Q: The target is a bacterial ester cyclase, or possibly one domain of it: MTNKEIVTQFFMDGYVHLNFNNLLNIIAEDYLDHSPCAARSNKECIDILKNTAANFSNMQIKICDLIEETDKVAVRVLFSCKHTGVIFNIPATNKNIQFEALEIFRISNGKIVESWGYWPDMSIKEQVMS

The starting minibinder is: SDEDEELYEEVMAIYEAAVAAAREVKRSFADGDDEDAARLQATQVRMSFRFAYQSIQYAKAQGQPISPDLEELAEAILEQFELVRELMQ

The two are predicted to dock like this:
């Protein structure tokens, strides 16, 4: 698999198909999400993805940009989904929301080893509370 | 400042709700409840602490002066986050 294909599979299996076991093959055991208070292993990353899947339904994604340089892949992803669980301590509102996220992944030996993510939590909160 | 007090109140409300939820998570693990459900709930609590922490960091990055009370709250949030992470080990 190419580095771009690995990143694409991460989003498809993690958010759309919910094939979490497949992610164990493409995310390193010592994976580091550089966001504060984020995952420090592939298992923790999958815990977070499962939490997202429990709180949103009808998840669809569009990969808007996918840019590779050396061992890094930068991606801009558009998410469309329905708020059907608890997020930010806000109970399900059943509102449809849409937002973009940015990620840079570093890939080593065919696995995601670290990432830098920029997610619009305030915009998401505003949409579910509107 | 008014901005600092408003942020403190907003973050403190999230923090207190998350701490209460963390106590329920700790009870679930201690009682031997469904591990998958307990892990999911623990992760939800950790995401609440993360959101609270990031709210303070974002304000700081935008140039808002951060009071010692807000800095102390940010430290308390990180401590709680780690305690919940330890329950999941």
């Amino acid at each position: 698999m190419t580095n771009k294909e690995i990143v694409t599979q991460f989003f498809m299996d993690g958010y759309v198909h919910l094939n979490f076991n497949n992610l164990l093959n493409i995310i390193a055991e010592d994976y580091l999400d550089h966001s504060p208070c984020a995952a420090r292993s592939n298992k923790e990353c999958i815990d977070i993805l499962k939490n997202t899947a429990a709180n949103f339904s009808n998840m669809q994604i569009k990969i808007c940009d996918l840019i590779e340089e050396t061992d890094k892949v930068a991606v801009r992803v558009l998410f469309s989904c329905k708020h059907t669980g608890v997020i930010f301590n806000i109970p399900a509102t059943n509102k449809n929301i849409q937002f973009e996220a940015l990620e840079i992944f570093r890939i080593s030996n065919g696995k995601i080893v670290e990432s830098w993510g920029y997610w619009p939590d305030m915009s998401i909160k505003e949409q579910v509370m509107s | 400042s008014d901005e600092d007090e408003e942020l403190y109140e907003e973050v403190m409300a999230i923090y207190e709700a998350a701490v209460a939820a963390a106590r329920e998570v700790k009870r679930s693990f201690a009682d031997g409840d469904d591990e998958d459900a307990a892990r999911l709930q623990a992760t939800q609590v950790r995401m609440s602490f993360r959101f609270a922490y990031q709210s303070i960091q974002y304000a700081k990055a935008q140039g808002q002066p951060i009071s010692p009370d807000l800095e102390e709250l940010a430290e308390a949030i990180l401590e709680q986050f780690e305690l919940v992470r330890e329950l999941m080990q």

A: Every structure and effect here is computed, and none is measured.

Q: The first round is E82A. Binder Glu82 forms a salt bridge with target Arg40. Does the variant outperform the starting design at binding?

A: No, they are predicted to perform alike. Alanine makes no lasting contact, so the bridge seems dispensable.

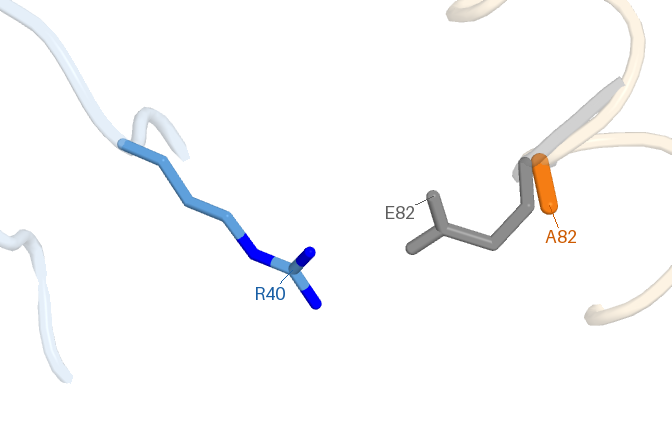
E82A near target Arg40, with the old side chain gray, the new one orange and target residues blue. Each close-up shows one of several predicted models, with close polar atoms joined by dashes; some don't hold up in repeat predictions, and the text doesn't count them.

Q: Binder Arg46, Arg50 and Glu82 meet target Glu44, Cys37 and Arg40, respectively. Does R46M/R50H/E82K weaken the interaction?

A: Yes, it is predicted to. His50 keeps the Cys37 contact, but both salt bridges go, and binder Tyr53 leaves target Pro36 and Cys37. Since the Glu82 bridge looks expendable, losing Arg46's may matter more.

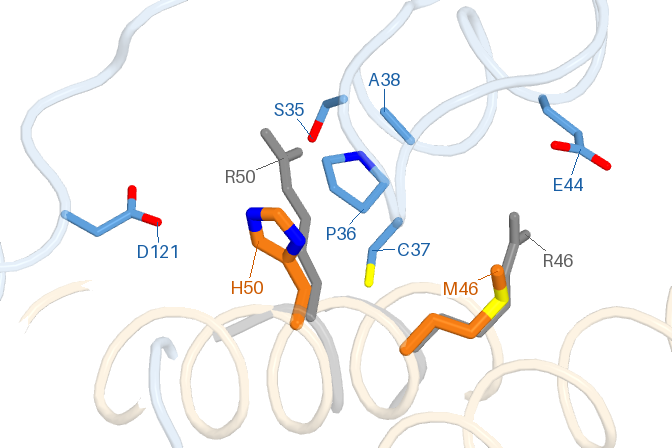
R50H and R46M near target Cys37 and Glu44.

Q: Binder Thr43 nestles against target Asp47, Ile48 and Asn51, while binder Phe51 rests on target Phe88 and Lys125. How would you describe the impact of T43R/F51K/E82Y, which also replaces the bridging glutamate?

A: Strongly negative, most likely. No reliable binding arrangement emerges. Arginine may crowd threonine's niche, and lysine gives up aromatic packing, but their effects cannot be separated.

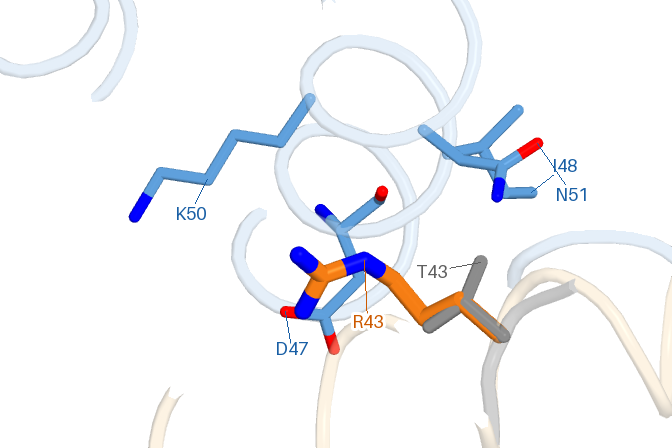
T43R overlaid near target Asp47, Ile48 and Asn51.

Q: Binder Leu40 covers target Asn51 and Ala54, and binder Gln44 grazes target Asn51 and Val86. Binder Arg85 lies along target Arg40, bridges to Glu44 and hydrogen-bonds to the Ala38 backbone. Does L40G/Q44M/R85I outperform the running best?

A: No, it is predicted to underperform badly. Met44 settles against Val86, but Gly40 and Ile85 hardly reach the target. Lost packing may outweigh the polar contacts gained elsewhere.

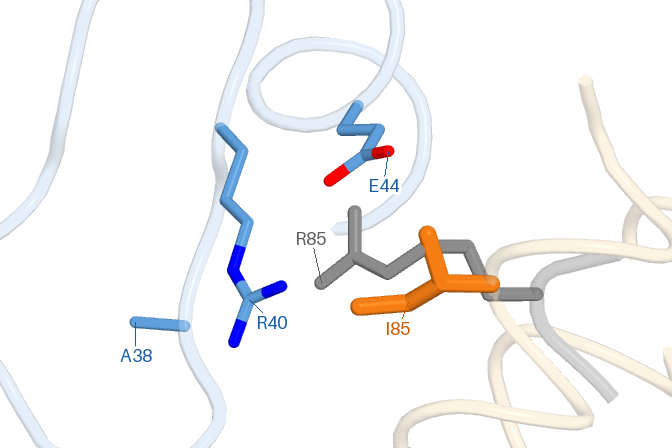
R85I near target Ala38, Arg40 and Glu44.

Q: Besides Thr43 in its niche, the binder has Gln54 brushing target Asp121 and Phe81 against target Cys37. Does T43R/Q54G/F81W weaken the interaction?

A: Yes, severely in the prediction, with no dependable placement. Arg43 is again suspect, though glycine could destabilize the helix and tryptophan adds bulk.

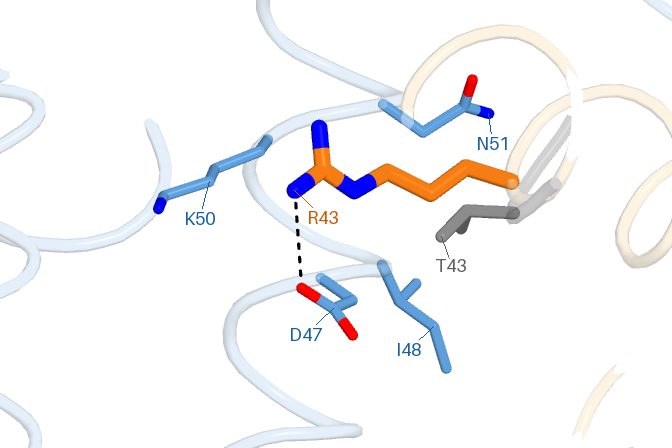
T43R beside target Asp47, Ile48 and Asn51.

Q: Binder Ile14 and Leu78 lightly touch target Asn89 and Cys37, respectively. How would you describe the impact of I14R/L78I/R85Y, which also replaces the hydrogen-bonding Arg85?

A: Very negative, most likely. Ile78 still skims Cys37, and Tyr85 lies against target Arg40 and Glu44 without the polar bonds. Arg14 approaches target Lys125, possibly causing repulsion.

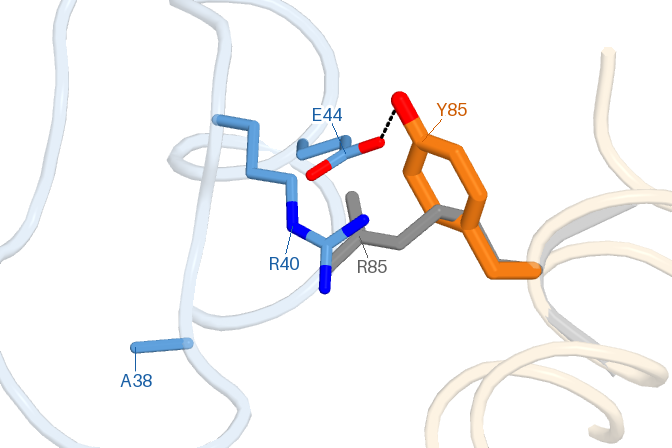
R85Y near target Ala38, Arg40 and Glu44.

Q: Does R85Y alone, replacing those same arginine contacts, outperform the running best?

A: No, their predicted binding is similar. Tyrosine's packing against target Arg40 and Glu44 apparently compensates for the lost bonds. That points to I14R, L78I or the combination as the previous round's problem.

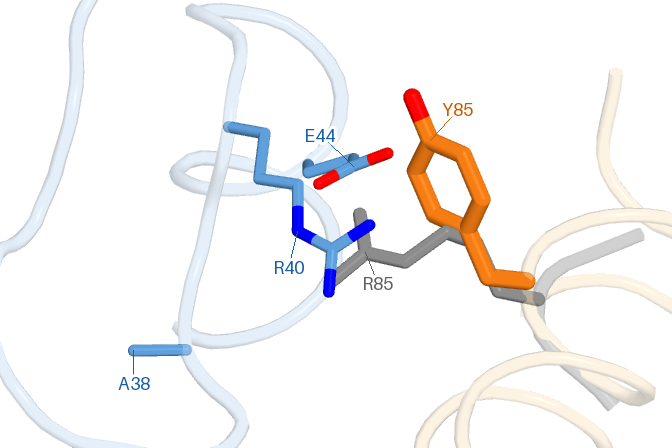
R85Y alone beside target Ala38, Arg40 and Glu44.

Q: Binder Arg39 pairs with target Asp47, while binder Arg50 and Phe81 both contact target Cys37. Does R39L/R50E/F81L weaken the interaction?

A: Yes, the modelled interaction is far weaker, and the binder shifts. Neither leucine holds a contact, Glu50 moves to target Ala38, and binder Phe51 leaves target Phe88. Losing several anchors together probably explains it.

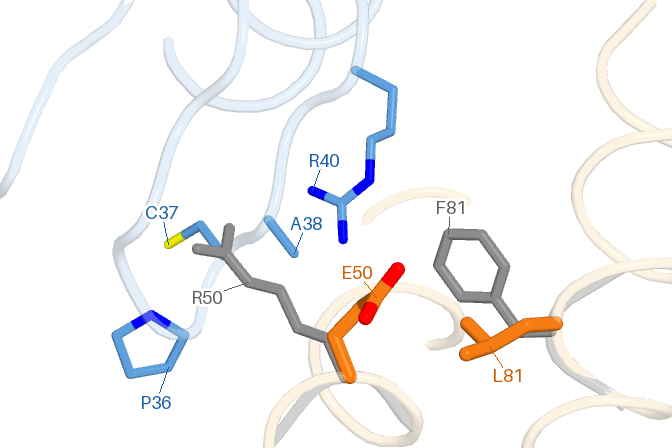
R50E and F81L overlaid near target Cys37 and Ala38.

Q: Binder Ser48 hydrogen-bonds to target Asn89, binder Arg50 touches target Cys37, and binder Tyr58 has no steady partner. How would you describe the impact of S48T/R50K/Y58H?

A: Positive, most likely, and this becomes the running best. Thr48 only grazes Asn89, Lys50 keeps Cys37, and His58 just reaches target Met122. Binder Leu40 also gains target Lys50. These modest changes don't clearly explain the gain or single out a mutation.

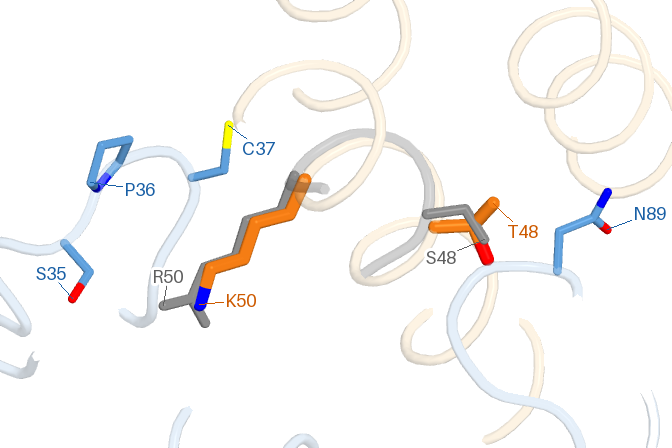
R50K and S48T near target Cys37 and Asn89.

Q: Binder Arg46 and Glu82 still bridge to target Glu44 and Arg40, and binder Phe51 rests on target Phe88 and Lys125. Does R46I/F51K/E82H outperform the running best?

A: No, it falls far behind in the prediction. Ile46 and His82 make no stable contacts. Lys51 touches Phe88 and pairs with target Asp121, which apparently cannot offset the lost ring and bridges.

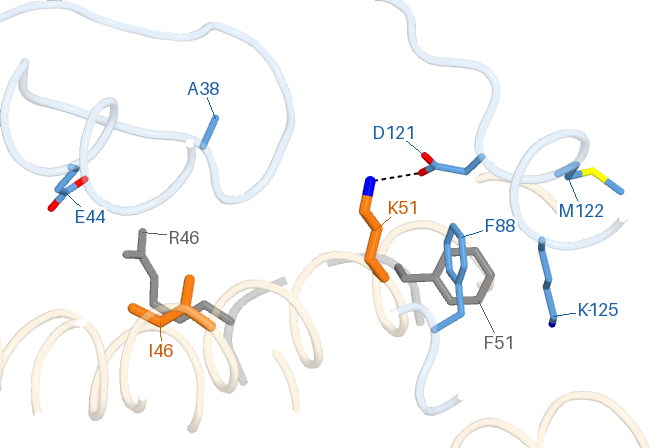
F51K and R46I near target Phe88, Asp121 and Glu44.

Q: Binder Gln89 only skims target Glu44. Does T43I/F51M/Q89I, which also changes the niche threonine and that phenylalanine, weaken the interaction?

A: Yes, by a large predicted margin. Ile43 keeps threonine's partners, Met51 spreads over target Phe88, Asp121, Met122 and Lys125, and Ile89 touches nothing steadily. Binder Glu10 loses a salt bridge to Lys125, but the contacts hardly explain so large a drop.

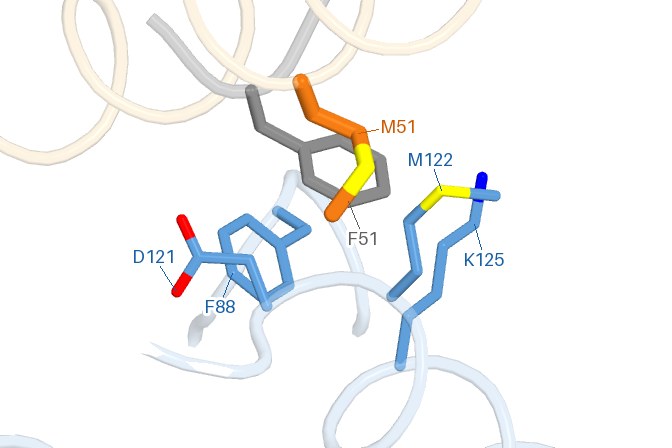
F51M among target Phe88, Asp121, Met122 and Lys125.

Q: Binder Gln44 now sits against target Val86, Glu82 pairs with target Arg40, and Met88 leans on target Asp47. How would you describe the impact of Q44I/E82Y/M88N?

A: Sharply negative, most likely. No trustworthy complex is predicted. Branched, nonpolar isoleucine may suit glutamine's site poorly, though the other mutations could contribute.

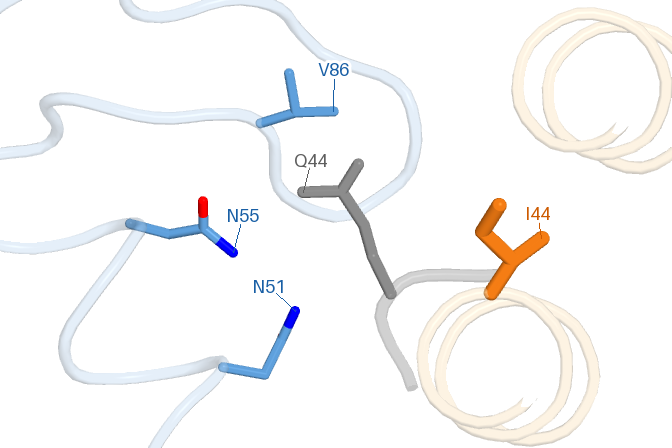
Q44I overlaid near target Asn51, Asn55 and Val86.

Q: Binder Gln44 and Met47 contact target Val86 and Ile48, respectively, while binder Glu75 has no regular partner. Does Q44H/M47Q/E75K outperform the running best?

A: No, they are expected to bind about equally. His44 and Gln47 preserve those contacts and Lys75 stays free, suggesting that polar replacements of similar size fit here.

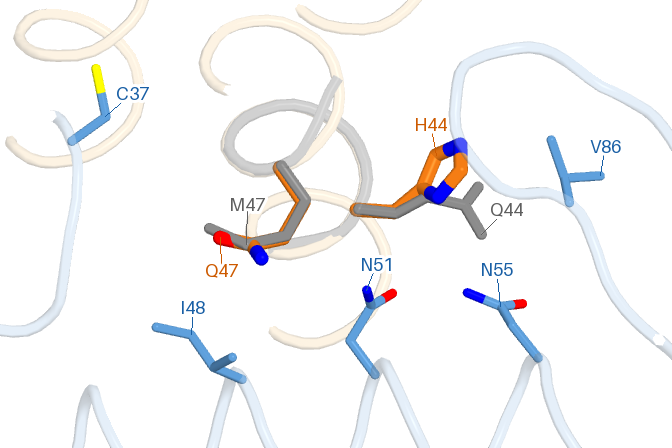
Q44H and M47Q near target Val86 and Ile48.

Q: Binder Phe81 lies against target Cys37. Does F81Y weaken the interaction?

A: No, the modelled interaction is essentially unaffected. Tyrosine keeps the packing and hydrogen-bonds to the Cys37 backbone, while binder Arg85 loses its bond to target Ala38. The two may cancel.

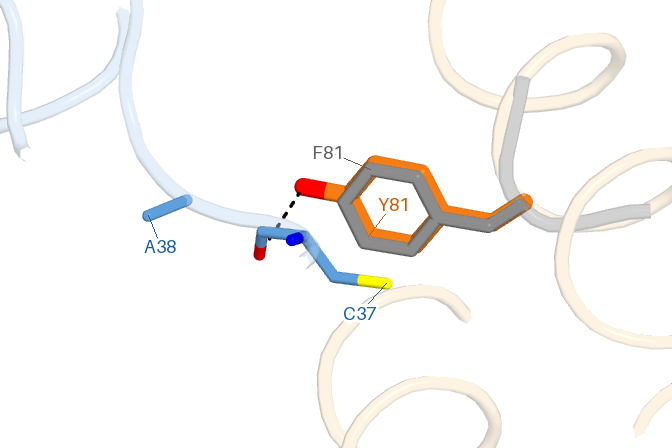
F81Y beside target Cys37 and Ala38.

Q: How would you describe the impact of Q44L alone, at the binder glutamine touching target Val86?

A: Heavily negative, most likely. The binder has no convincing placement, this time from a single mutation. With target Asn51 and Asn55 nearby, the site probably needs a hydrogen-bonding side chain. That fits histidine being tolerated and the poor showing of the methionine and isoleucine variants.

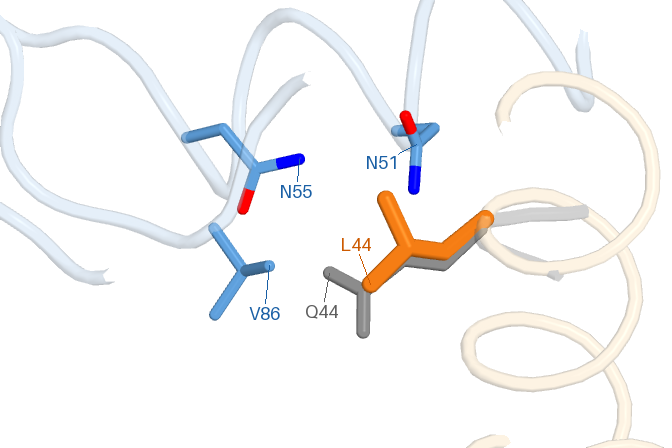
Q44L overlaid near target Asn51, Asn55 and Val86.

Q: Binder Tyr53 covers target Pro36 and Cys37. Does Y53K outperform the running best?

A: No, the predictions are about level. Lysine holds neither contact, while binder His58 settles onto target Met122. The tyrosine's packing appears nonessential.

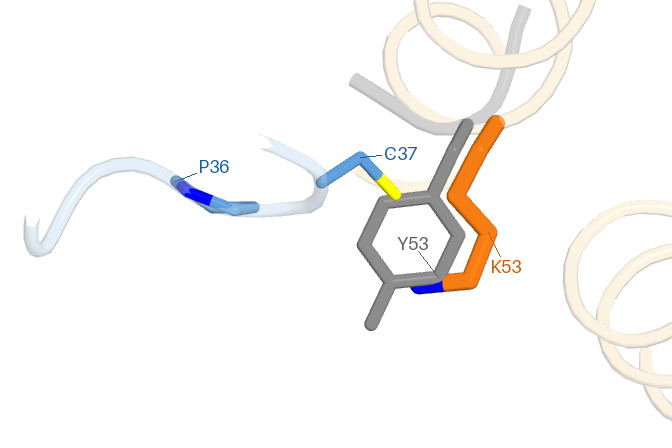
Y53K near target Pro36 and Cys37.

Q: Binder Arg85 still engages target Ala38, Arg40 and Glu44. Does R85L weaken the interaction?

A: Yes, predicted binding is weaker. Leucine keeps only Arg40, and binder Met88 loses target Asp47. Tyrosine reached both Arg40 and Glu44, whereas isoleucine scarcely met either, so this position probably needs length enough to span both.

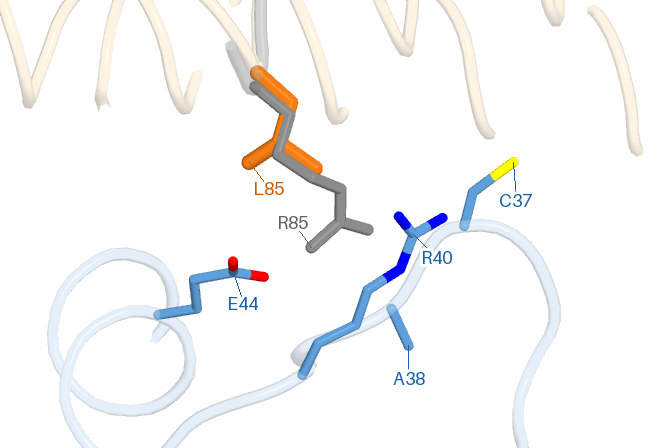
R85L near target Ala38, Arg40 and Glu44.

Q: Binder Gln54 makes glancing contact with target Pro36 and Asp121. How would you describe the impact of Q54K?

A: Positive, most likely, so it is carried forward. Lysine lies against Asp121 and forms a salt bridge with it, and binder His58 rests on target Met122. That histidine contact also appeared in variants with no gain, so the charge pairing is the likelier cause.

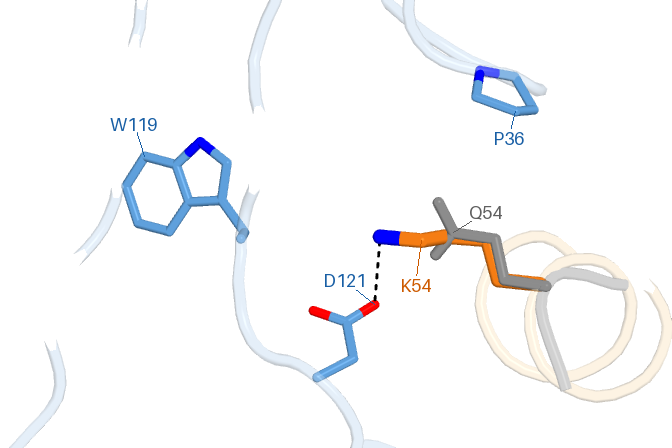
Q54K near target Pro36, Trp119 and Asp121.

Q: Which design is best overall?

A: The one carrying S48T/R50K/Q54K/Y58H, predicted to bind better than the start, with a confidently modelled interface: SDEDEELYEEVMAIYEAAVAAAREVKRSFADGDDEDAARLQATQVRMTFKFAYKSIQHAKAQGQPISPDLEELAEAILEQFELVRELMQ

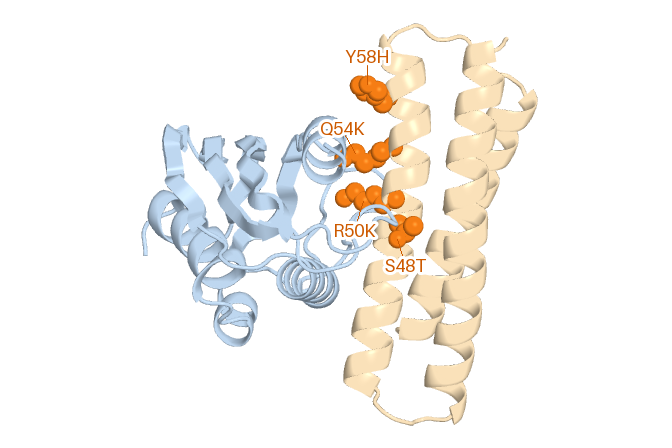
The final complex, with the target pale blue, the binder pale orange and the mutated side chains as orange spheres.

Q: What does this target want from a binder?

A: The predictions favor an interface carried mainly by the binder's second helix, with help from the third. Single mutations give the clearest guidance. Binder position 44 wants a polar side chain, and in the final model its glutamine hydrogen-bonds to target Asn55 and the Val86 backbone. Position 54 benefits from lysine facing target Asp121. Position 85 prefers arginine or tyrosine spanning target Arg40 and Glu44.

Combined mutations suggest, less firmly, keeping the binder's small Thr43 in its niche, Leu40 over target Ala54, Phe51 against target Phe88, and an aromatic ring at 81 beside target Cys37. They also favor Arg39 and Arg46 opposite target Asp47 and Glu44. Binder Tyr53 and Glu82 look individually dispensable.

Avoid nonpolar residues at binder position 44 and shorter aliphatic ones at 85, and be wary of bulk at 43 or positive charge at 14, near target Lys125.